# An antibody Fv on the helical surface of a Rap1a domain protein

The surface covered by this binder was mostly helical, with exposed hydrophobic side chains lying among charged and polar ones. It belonged to a Rap1a immunity protein domain-containing protein from Rhizobium.

Target sequence: MSSIAVAVLLAVVTSKSPTGFTDAGLLIADCNSSSRQLVSGYVIGWLDKWNRDDFLARRGIAQSIPNVRAMTNWGYFGESVGVDICISPQLDPAKITGMFCDFLTHNPTLKDAPAEDVMNTFTRGNFLCDKQ

Starting antibody Fv: VH: EVKLEESGGGLVQPGGSMKLSCVASGITFSDRYMSWVRQSPEKGLEWVAEIRKEFQNYATHYAASVKGRFTISRDDSKSSVYLQMNNLRPEDTGIYYCTTQPGRFFGIDYWGQGTSLTVSS VL: DIVLTQSPASLAVSLGQRATISCRASESLRFDLINSLNWFQQRPGQPPKLLIYAASQLESGVPARFSGSGSGTDFSLNIHPMEEDDTAMYFCQQNYKVPYTFGGGTKLEIK

Computed backbone of the complex, before any changes:
């Protein structure tokens, strides 16, 4: 299989996010009910995974200096996992959950989207790192 | 009932300075982005400046036409936002609205009634 | 800066009929899953009022006869059926990226 055919196939396969365990509609319902703590659990789990991925991307870039090709490859990984977002460790997860629930309930047309994609949109929109 | 009340407008000569104030009630002010939007017959509606929340270090953004001349600030303890305007030009003339939104990806759900600024000799 | 071009600049619509206002952006307003385009109504002597946010979400308290559609660069506001109280200026606004920008406005009147 040629490199061009592989690239085209991968683009088609990756043009649609894989189905996760949770869609946004489930979280929207939980935001408005006594099950709201389930949304907090989702948010914390997502943030913990993101925090690890962010660390690995930054470390990968730093350990690759001065190898430009390696730094660029780690840069692509970092972009895909959101190294451009910054969340203060002092920010209460309950406040983040409240913000996320506001976002979810104001965007009910996202109900069928994978929850992880909605969370990614939310964080990339609200927690951009300060510019140097 | 949400209420945004602007004050501080008026007549000023070119090169002068003016400070606008806006007091909010009926919202949790610290949970809000605050902004100024101006309107004139010549230019229509123009976003002027925004100031974000405490956890975002009160990040500010400005339209290119006012950057370096205008400063937005807020005092959460007084539920107030301010716009310090220096080196005013005739093209700054218009109605200045205090506006708010809950955060990124939300619309501007509340607007003040506006305060008039005229920059003229 | 993102330029928003509204059309038409002026529109007269008979009571009960459909009014359609277009807004075209100079670049895509799609931020991941969100089309960051809002619609406002402004009656004479009043501040603007939010009608639609995120291209298609109806603001609380706004009548269901208002609707928004579109994605990317092309957006529409629809009013059906047209009522007397809908005589106003209508503006689109993008909050995709700073500086945020407004369309030039559309004057809507009863024919």
């Amino acid at each position: 299989m040629s490199s061009i055919a592989v690239a085209v196939l991968l683009a088609v396969v990756t043009s649609k996010s894989p189905t996760g365990f949770t869609d946004a509609g489930l979280l929207i319902a939980d935001c408005n009910s006594s099950s709201r703590q389930l949304v907090s659990g989702y948010v914390i789990g997502w943030l913990d995974k993101w925090n690890r991925d962010d660390f690995l991307a930054r470390r990968g870039i730093a350990q690759s200096i001065p190898n430009v090709r390696a730094m660029t490859n780690w840069g692509y990984f970092g972009e895909s996992v959101g190294v451009d977002i910054c969340i203060s460790p002092q920010l209460d997860p309950a406040k983040i959950t409240g913000m996320f629930c506001d976002f979810l309930t104001h965007n009910p047309t996202l109900k069928d989207a994978p929850a992880e994609d909605v969370m990614n949109t939310f964080t990339r929109g609200n927690f951009l790192c300060d510019k140097q | 009932e949400v209420k945004l009340e602007e004050s501080g407008g008026g007549l000023v000569q070119p090169g002068g300075s003016m400070k606008l104030s806006c007091v909010a009630s009926g919202i949790t002010f610290s949970d809000r982005y605050m902004s100024w939007v101006r309107q004139s017959p010549e230019k229509g509606l123009e976003w002027v400046a925004e100031i974000r929340k405490e956890f975002q270090n009160y990040a500010t953004h400005y339209a290119a036409s006012v950057k370096g001349r205008f400063t937005i600030s807020r005092d959460d303890s007084k539920s107030s936002v301010y716009l310090q305007m220096n080196n005013l030009r005739p093209e700054d003339t218009g109605i200045y609205y205090c506006t708010t939104q809950p955060g990124r990806f939300f619309g501007i759900d509340y607007w003040g009634q506006g305060t008039s600024l005229t920059v003229s000799s | 800066d993102i330029v928003l071009t509204q059309s038409p600049a002026s529109l007269a619509v008979s009571l009960g009929q459909r009014a359609t206002i277009s807004c075209r952006a100079s670049e895509s307003l799609r931020f991941d899953l969100i089309n960051s385009l809002n619609w406002f109504q402004q009656r004479p002597g009043q501040p603007p009022k939010l009608l639609i946010y995120a291209a298609s979400q109806l603001e609380s308290g706004v009548p269901a006869r208002f609707s928004g559609s579109g994605s990317g660069t092309d957006f529409s506001l629809n009013i059906h059926p047209m009522e007397e109280d809908d005589t106003a200026m209508y503006f689109c606004q993008q909050n995709y990226k700073v500086p945020y920008t407004f369309g030039g406005g559309t004057k809507l009147e009863i024919k």

Structures and outcomes alike were computed, with each change judged from a predicted interface and nothing measured. Binder residues carry HC or LC, for heavy or light chain, and unprefixed residues are the target's. Numbering is sequential along each chain. Each design was made from the best one so far, called the reference, and compared with it.

## LC CDR1 and the helix around T121

The first design carried LC D32S. The aspartate had rested against T121, hydrogen-bonded to it, and formed a salt bridge with R124. The predicted verdict on the serine was a large impairment. The binder could not be placed with confidence, so the lost negative charge was only a plausible cause.

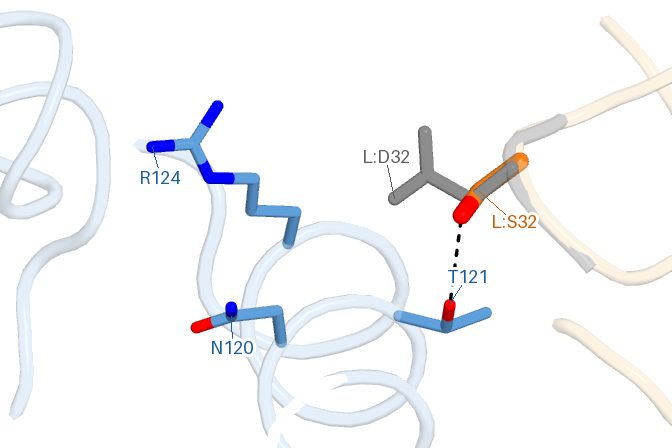
LC D32S is shown beside N120, T121 and R124, with the old side chain gray, the new one orange and target residues blue. The close-ups each come from a single predicted structure, whose polar contacts are dashed; the text follows the consensus of the predictions, so the two can differ.

LC L33P replaced a leucine that lay against L110, D117 and V118. It seemed to diminish predicted affinity greatly, and no reliable arrangement of the complex emerged. Proline offers less hydrophobic reach and restricts the backbone, and either could have unsettled the loop.

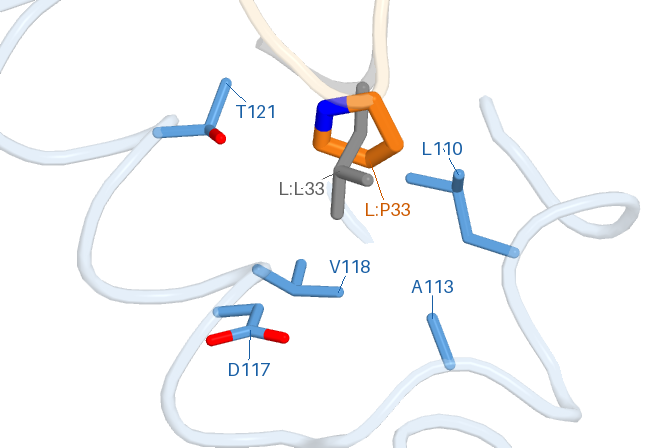
LC L33P is shown near L110, D117 and V118.

## The HC loops near M99 and N126

HC F55V changed a CDR2 phenylalanine that touched L91, K95, M99 and F127. Predicted affinity stood above that of the reference, and this design took its place. Valine kept L91 and M99. Nearby, HC Q56 settled against F127, HC Y33 gained a hydrogen bond to N126, and HC R104 gained one to the G125 backbone, while HC D31 lost its salt bridge with K95. A smaller hydrophobic group may have let the neighboring loops fit better.

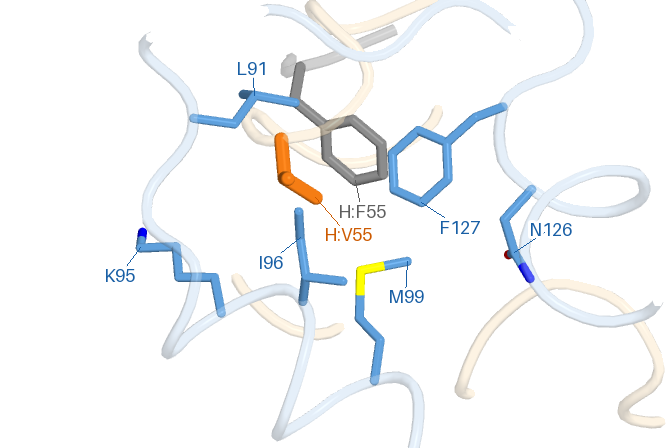
HC F55V is shown with L91, K95, M99 and F127.

HC Y33M then replaced the tyrosine that had just acquired a hydrogen bond to N126. Modelled binding of the target remained comparable, and the reference kept its tyrosine. Methionine found no consistent partner, while HC Q56 picked up M99. Either the hydrogen bond was worth little or the new contact offset its loss.

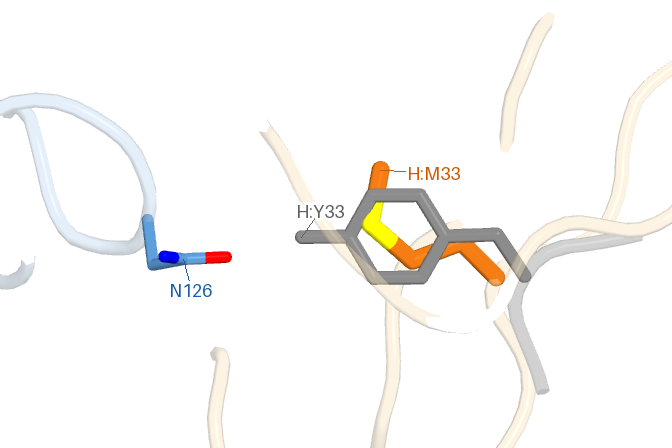
HC Y33M is shown beside N126.

## The LC surface from H106 to R124

LC D32N put an amide in place of the acid that leaned on T121 and paired with R124. Against the target, this variant was predicted to perform far worse than the reference. Asparagine still touched T121 but made no salt bridge. Because the two side chains are nearly the same size, the comparison pointed to charge.

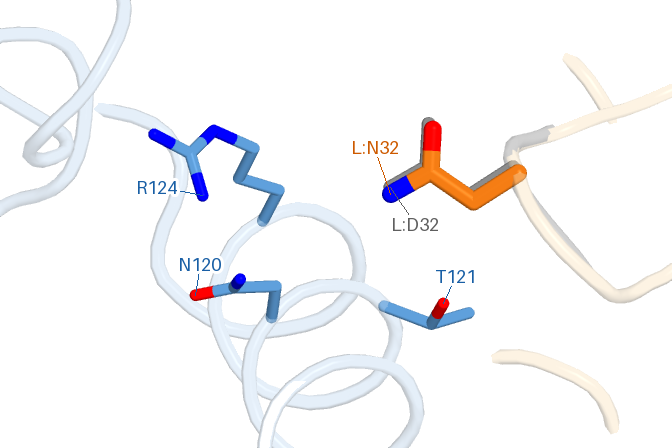
LC D32N is shown with N120, T121 and R124.

LC A54Y enlarged a CDR2 alanine that only grazed N107. Computed binding was much weaker. With no trustworthy placement of the binder, the contacts offered no explanation, though there may have been too little room for a ring.

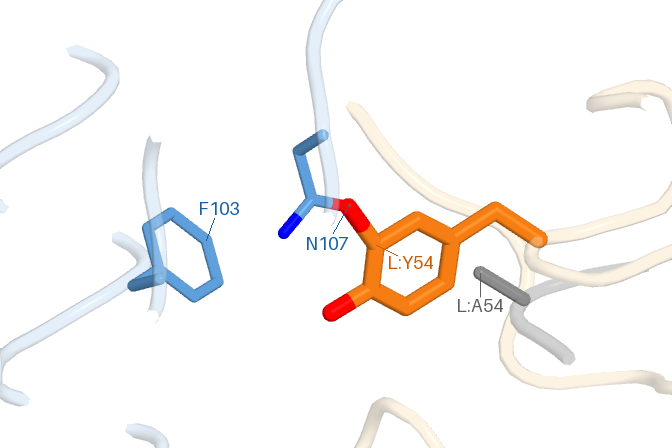
LC A54Y is shown near F103 and N107.

Next door, LC Y53L replaced a framework tyrosine that lay against H106 and hydrogen-bonded to its backbone. The prediction here was a probable impairment. Leucine merely brushed H106, and the hydrogen bond from LC Q57 moved from T109 to N107. Tyrosine likely suited this spot because it supplied both a flat ring and a hydroxyl.

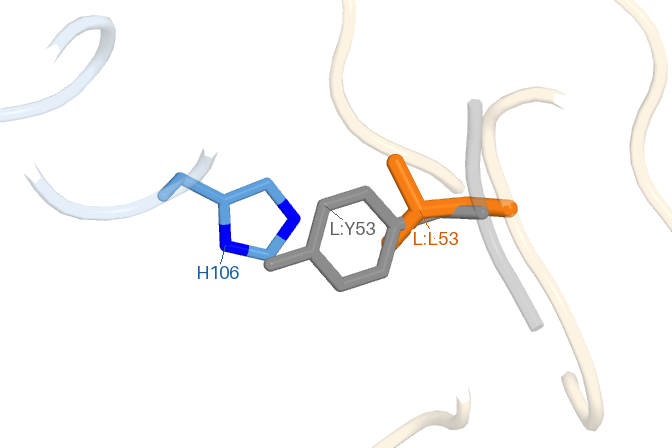
LC Y53L is shown beside H106.

LC D32W exchanged the aspartate at T121 and R124 for a large aromatic group. In the model, it appeared to diminish affinity sharply. Tryptophan spread across N120, T121 and R124, and LC I34 reached N107. The wider contact apparently could not make up for the missing salt bridge.

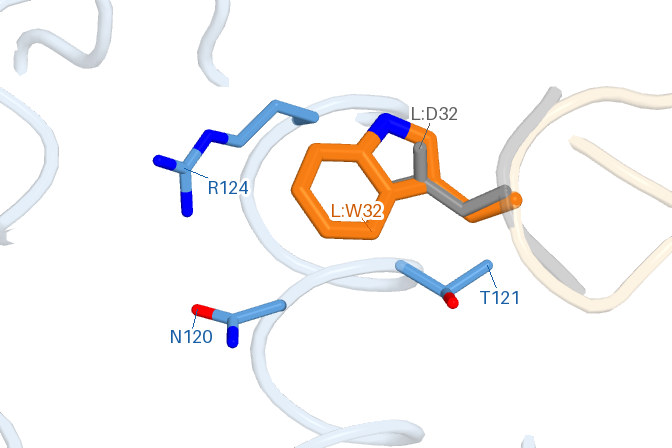
LC D32W is shown against N120, T121 and R124.

## LC CDR1 and its surroundings

LC S36D placed an acid where serine had made no lasting contact with the target. Expected affinity stood above that of the reference, so the replacement was carried forward alongside HC F55V. Aspartate made no lasting contact either, leaving the gain unexplained. Effects on loop shape or longer-range electrostatics were possibilities only.

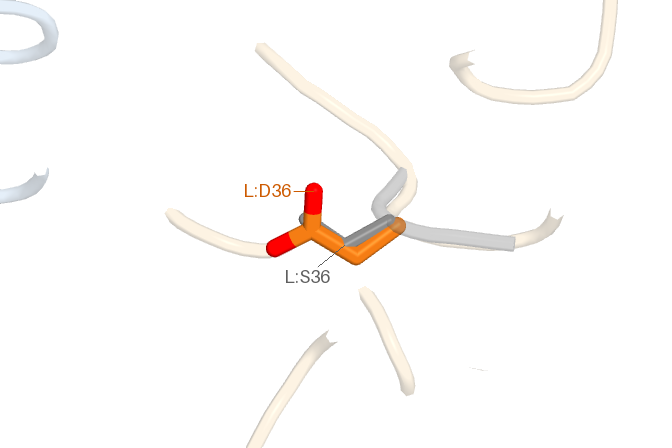
LC S36D is shown with no target residue close enough to be drawn.

LC F31E replaced a ring that rested on R124 and G125. Predicted binding of the target deteriorated. Glutamate only skimmed T121 and G125 and formed no salt bridge with R124. Putting an acid near the arginine was apparently no substitute for covering that surface with a ring.

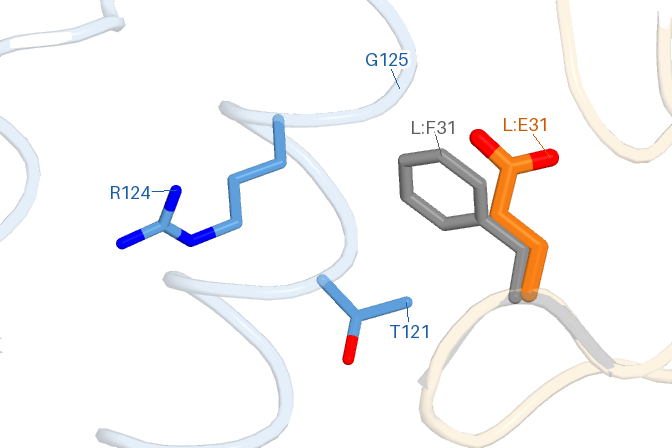
LC F31E is shown with T121, R124 and G125.

LC F31L swapped the same ring on R124 and G125 for an aliphatic side chain. This variant performed far worse than the reference in the prediction. Leucine made only glancing contact with T121, R124 and G125. Both replacements suggested a need for the ring's broad, flat face, although the contacts did not explain why leucine fared so poorly.

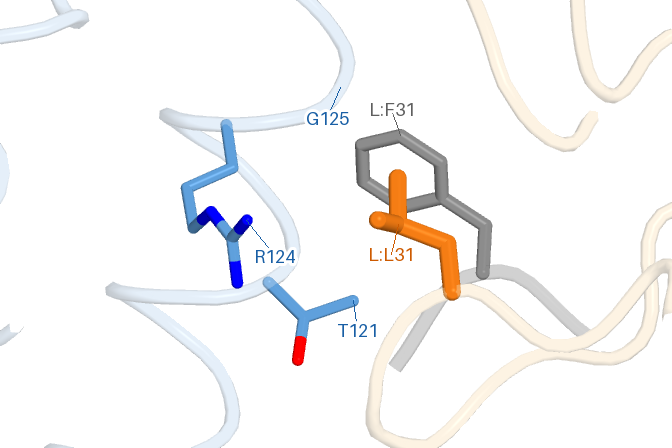
LC F31L is shown near T121, R124 and G125.

LC D32T introduced a branched, hydroxyl-bearing side chain where aspartate met T121 and R124. Modelled binding was weaker. Threonine hydrogen-bonded to T121 and LC I34 gained contact with N107, but the salt bridge was absent. The hydrogen bond may have softened the loss relative to serine, asparagine and tryptophan, yet none of these neutral residues matched the acid.

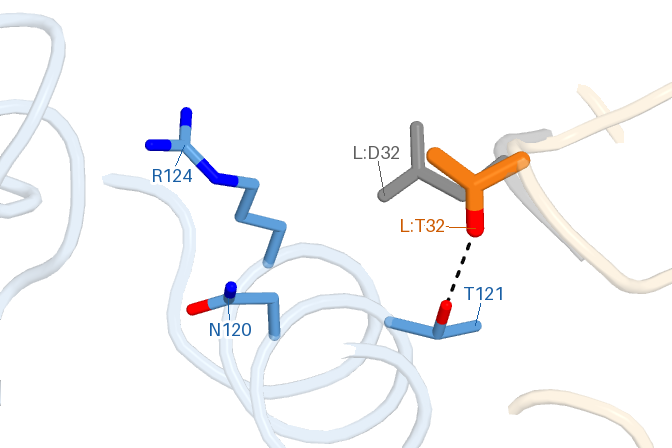
LC D32T is shown beside N120, T121 and R124.

## HC CDR3 between F103 and G125

HC F105V altered a phenylalanine that spanned F103, T121 and G125. The computed effect was a probable impairment, and a large one. The model could not settle on a position for the binder. Valine was perhaps too short to bridge these residues.

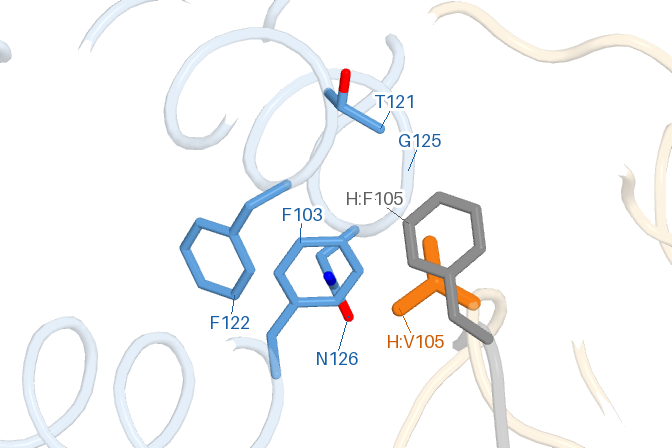
HC F105V is shown among F103, T121, F122 and G125.

HC F105I offered a somewhat longer branched side chain in place of the ring at F103, T121 and G125. It too seemed to cut predicted affinity severely, again without a dependable complex. Hydrophobicity alone appeared insufficient here.

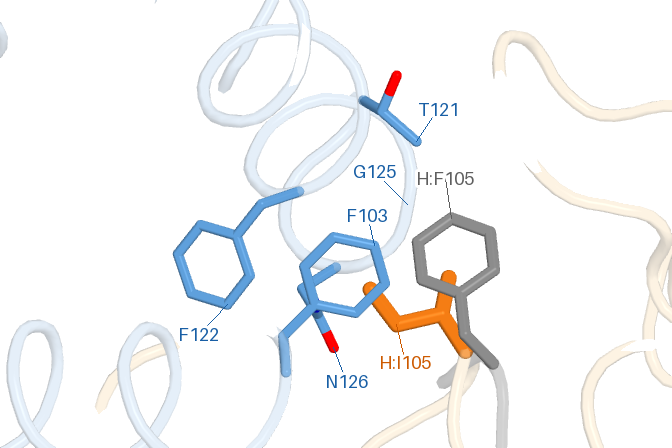
HC F105I is shown with F103, T121, F122 and G125.

HC F105Y kept the ring that touched those three residues and added a hydroxyl. Computed affinity stood far below that of the reference. Tyrosine retained all three contacts and even hydrogen-bonded to the backbones of T121 and G125, so the contacts alone did not account for the loss. Removing water from the hydroxyl, or making room for it, may have cost more than those bonds returned.

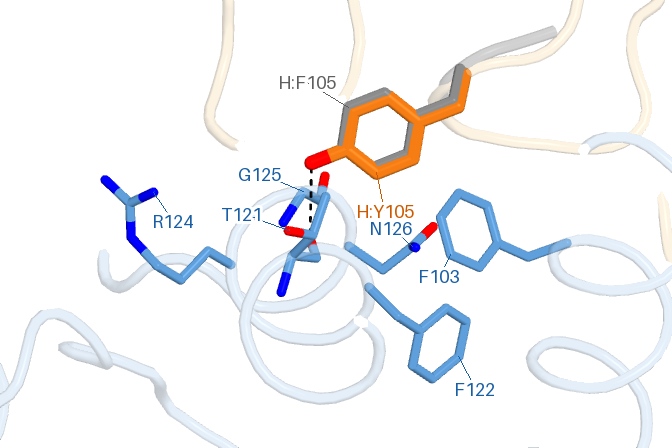
HC F105Y is shown near F103, T121, R124 and G125.

## HC CDR2 beside M99

HC K53N replaced a lysine that lightly brushed M99. Predicted binding of the target improved, and this design became the reference. Asparagine had no stable contact with the target, so no new interaction explained the gain. Removing a long, positively charged side chain near M99 and K95 might have eased crowding or repulsion.

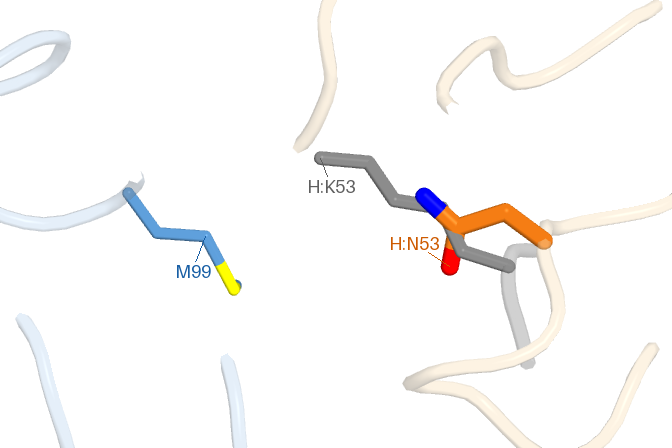
HC K53N is shown beside M99.

## The whole interface

The best design combined HC K53N/F55V with LC S36D. Its predicted binding was far better than that of the starting Fv, and its interface was modelled with moderate confidence.

Final sequence: VH: EVKLEESGGGLVQPGGSMKLSCVASGITFSDRYMSWVRQSPEKGLEWVAEIRNEVQNYATHYAASVKGRFTISRDDSKSSVYLQMNNLRPEDTGIYYCTTQPGRFFGIDYWGQGTSLTVSS VL: DIVLTQSPASLAVSLGQRATISCRASESLRFDLINDLNWFQQRPGQPPKLLIYAASQLESGVPARFSGSGSGTDFSLNIHPMEEDDTAMYFCQQNYKVPYTFGGGTKLEIK

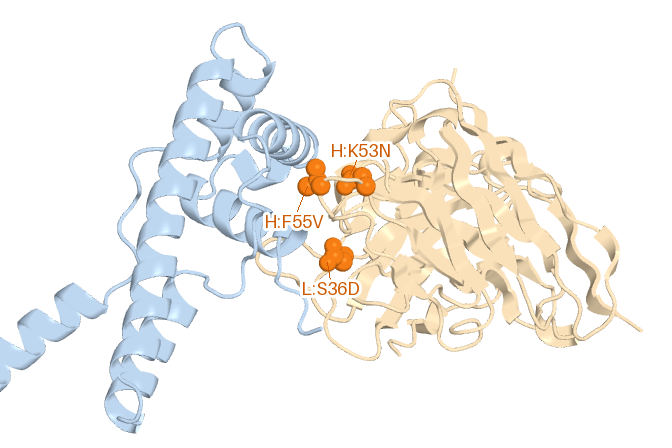
The final complex is shown with the target pale blue, the binder pale orange and the side chains that differ from the start as orange spheres.

The predictions favored an interface built around T121, R124 and G125. It called for phenylalanine at HC 105, reaching across to F103, a flat ring at LC 31, and aspartate at LC 32 to pair with R124. Beside these, leucine was preferred at LC 33, against D117 and V118, and tyrosine at LC 53, against H106. HC F106 and LC I34 also touched the target but were never varied.

The predicted gains lay outside that center: a compact hydrophobic residue at HC 55, against L91 and M99, and two residues without steady contacts, asparagine at HC 53 and aspartate at LC 36. The changes to avoid, by these predictions, were neutralizing LC D32, putting proline at LC 33 or a bulky ring at LC 54, removing the rings of LC F31, LC Y53 or HC F105, and adding even a hydroxyl to HC F105.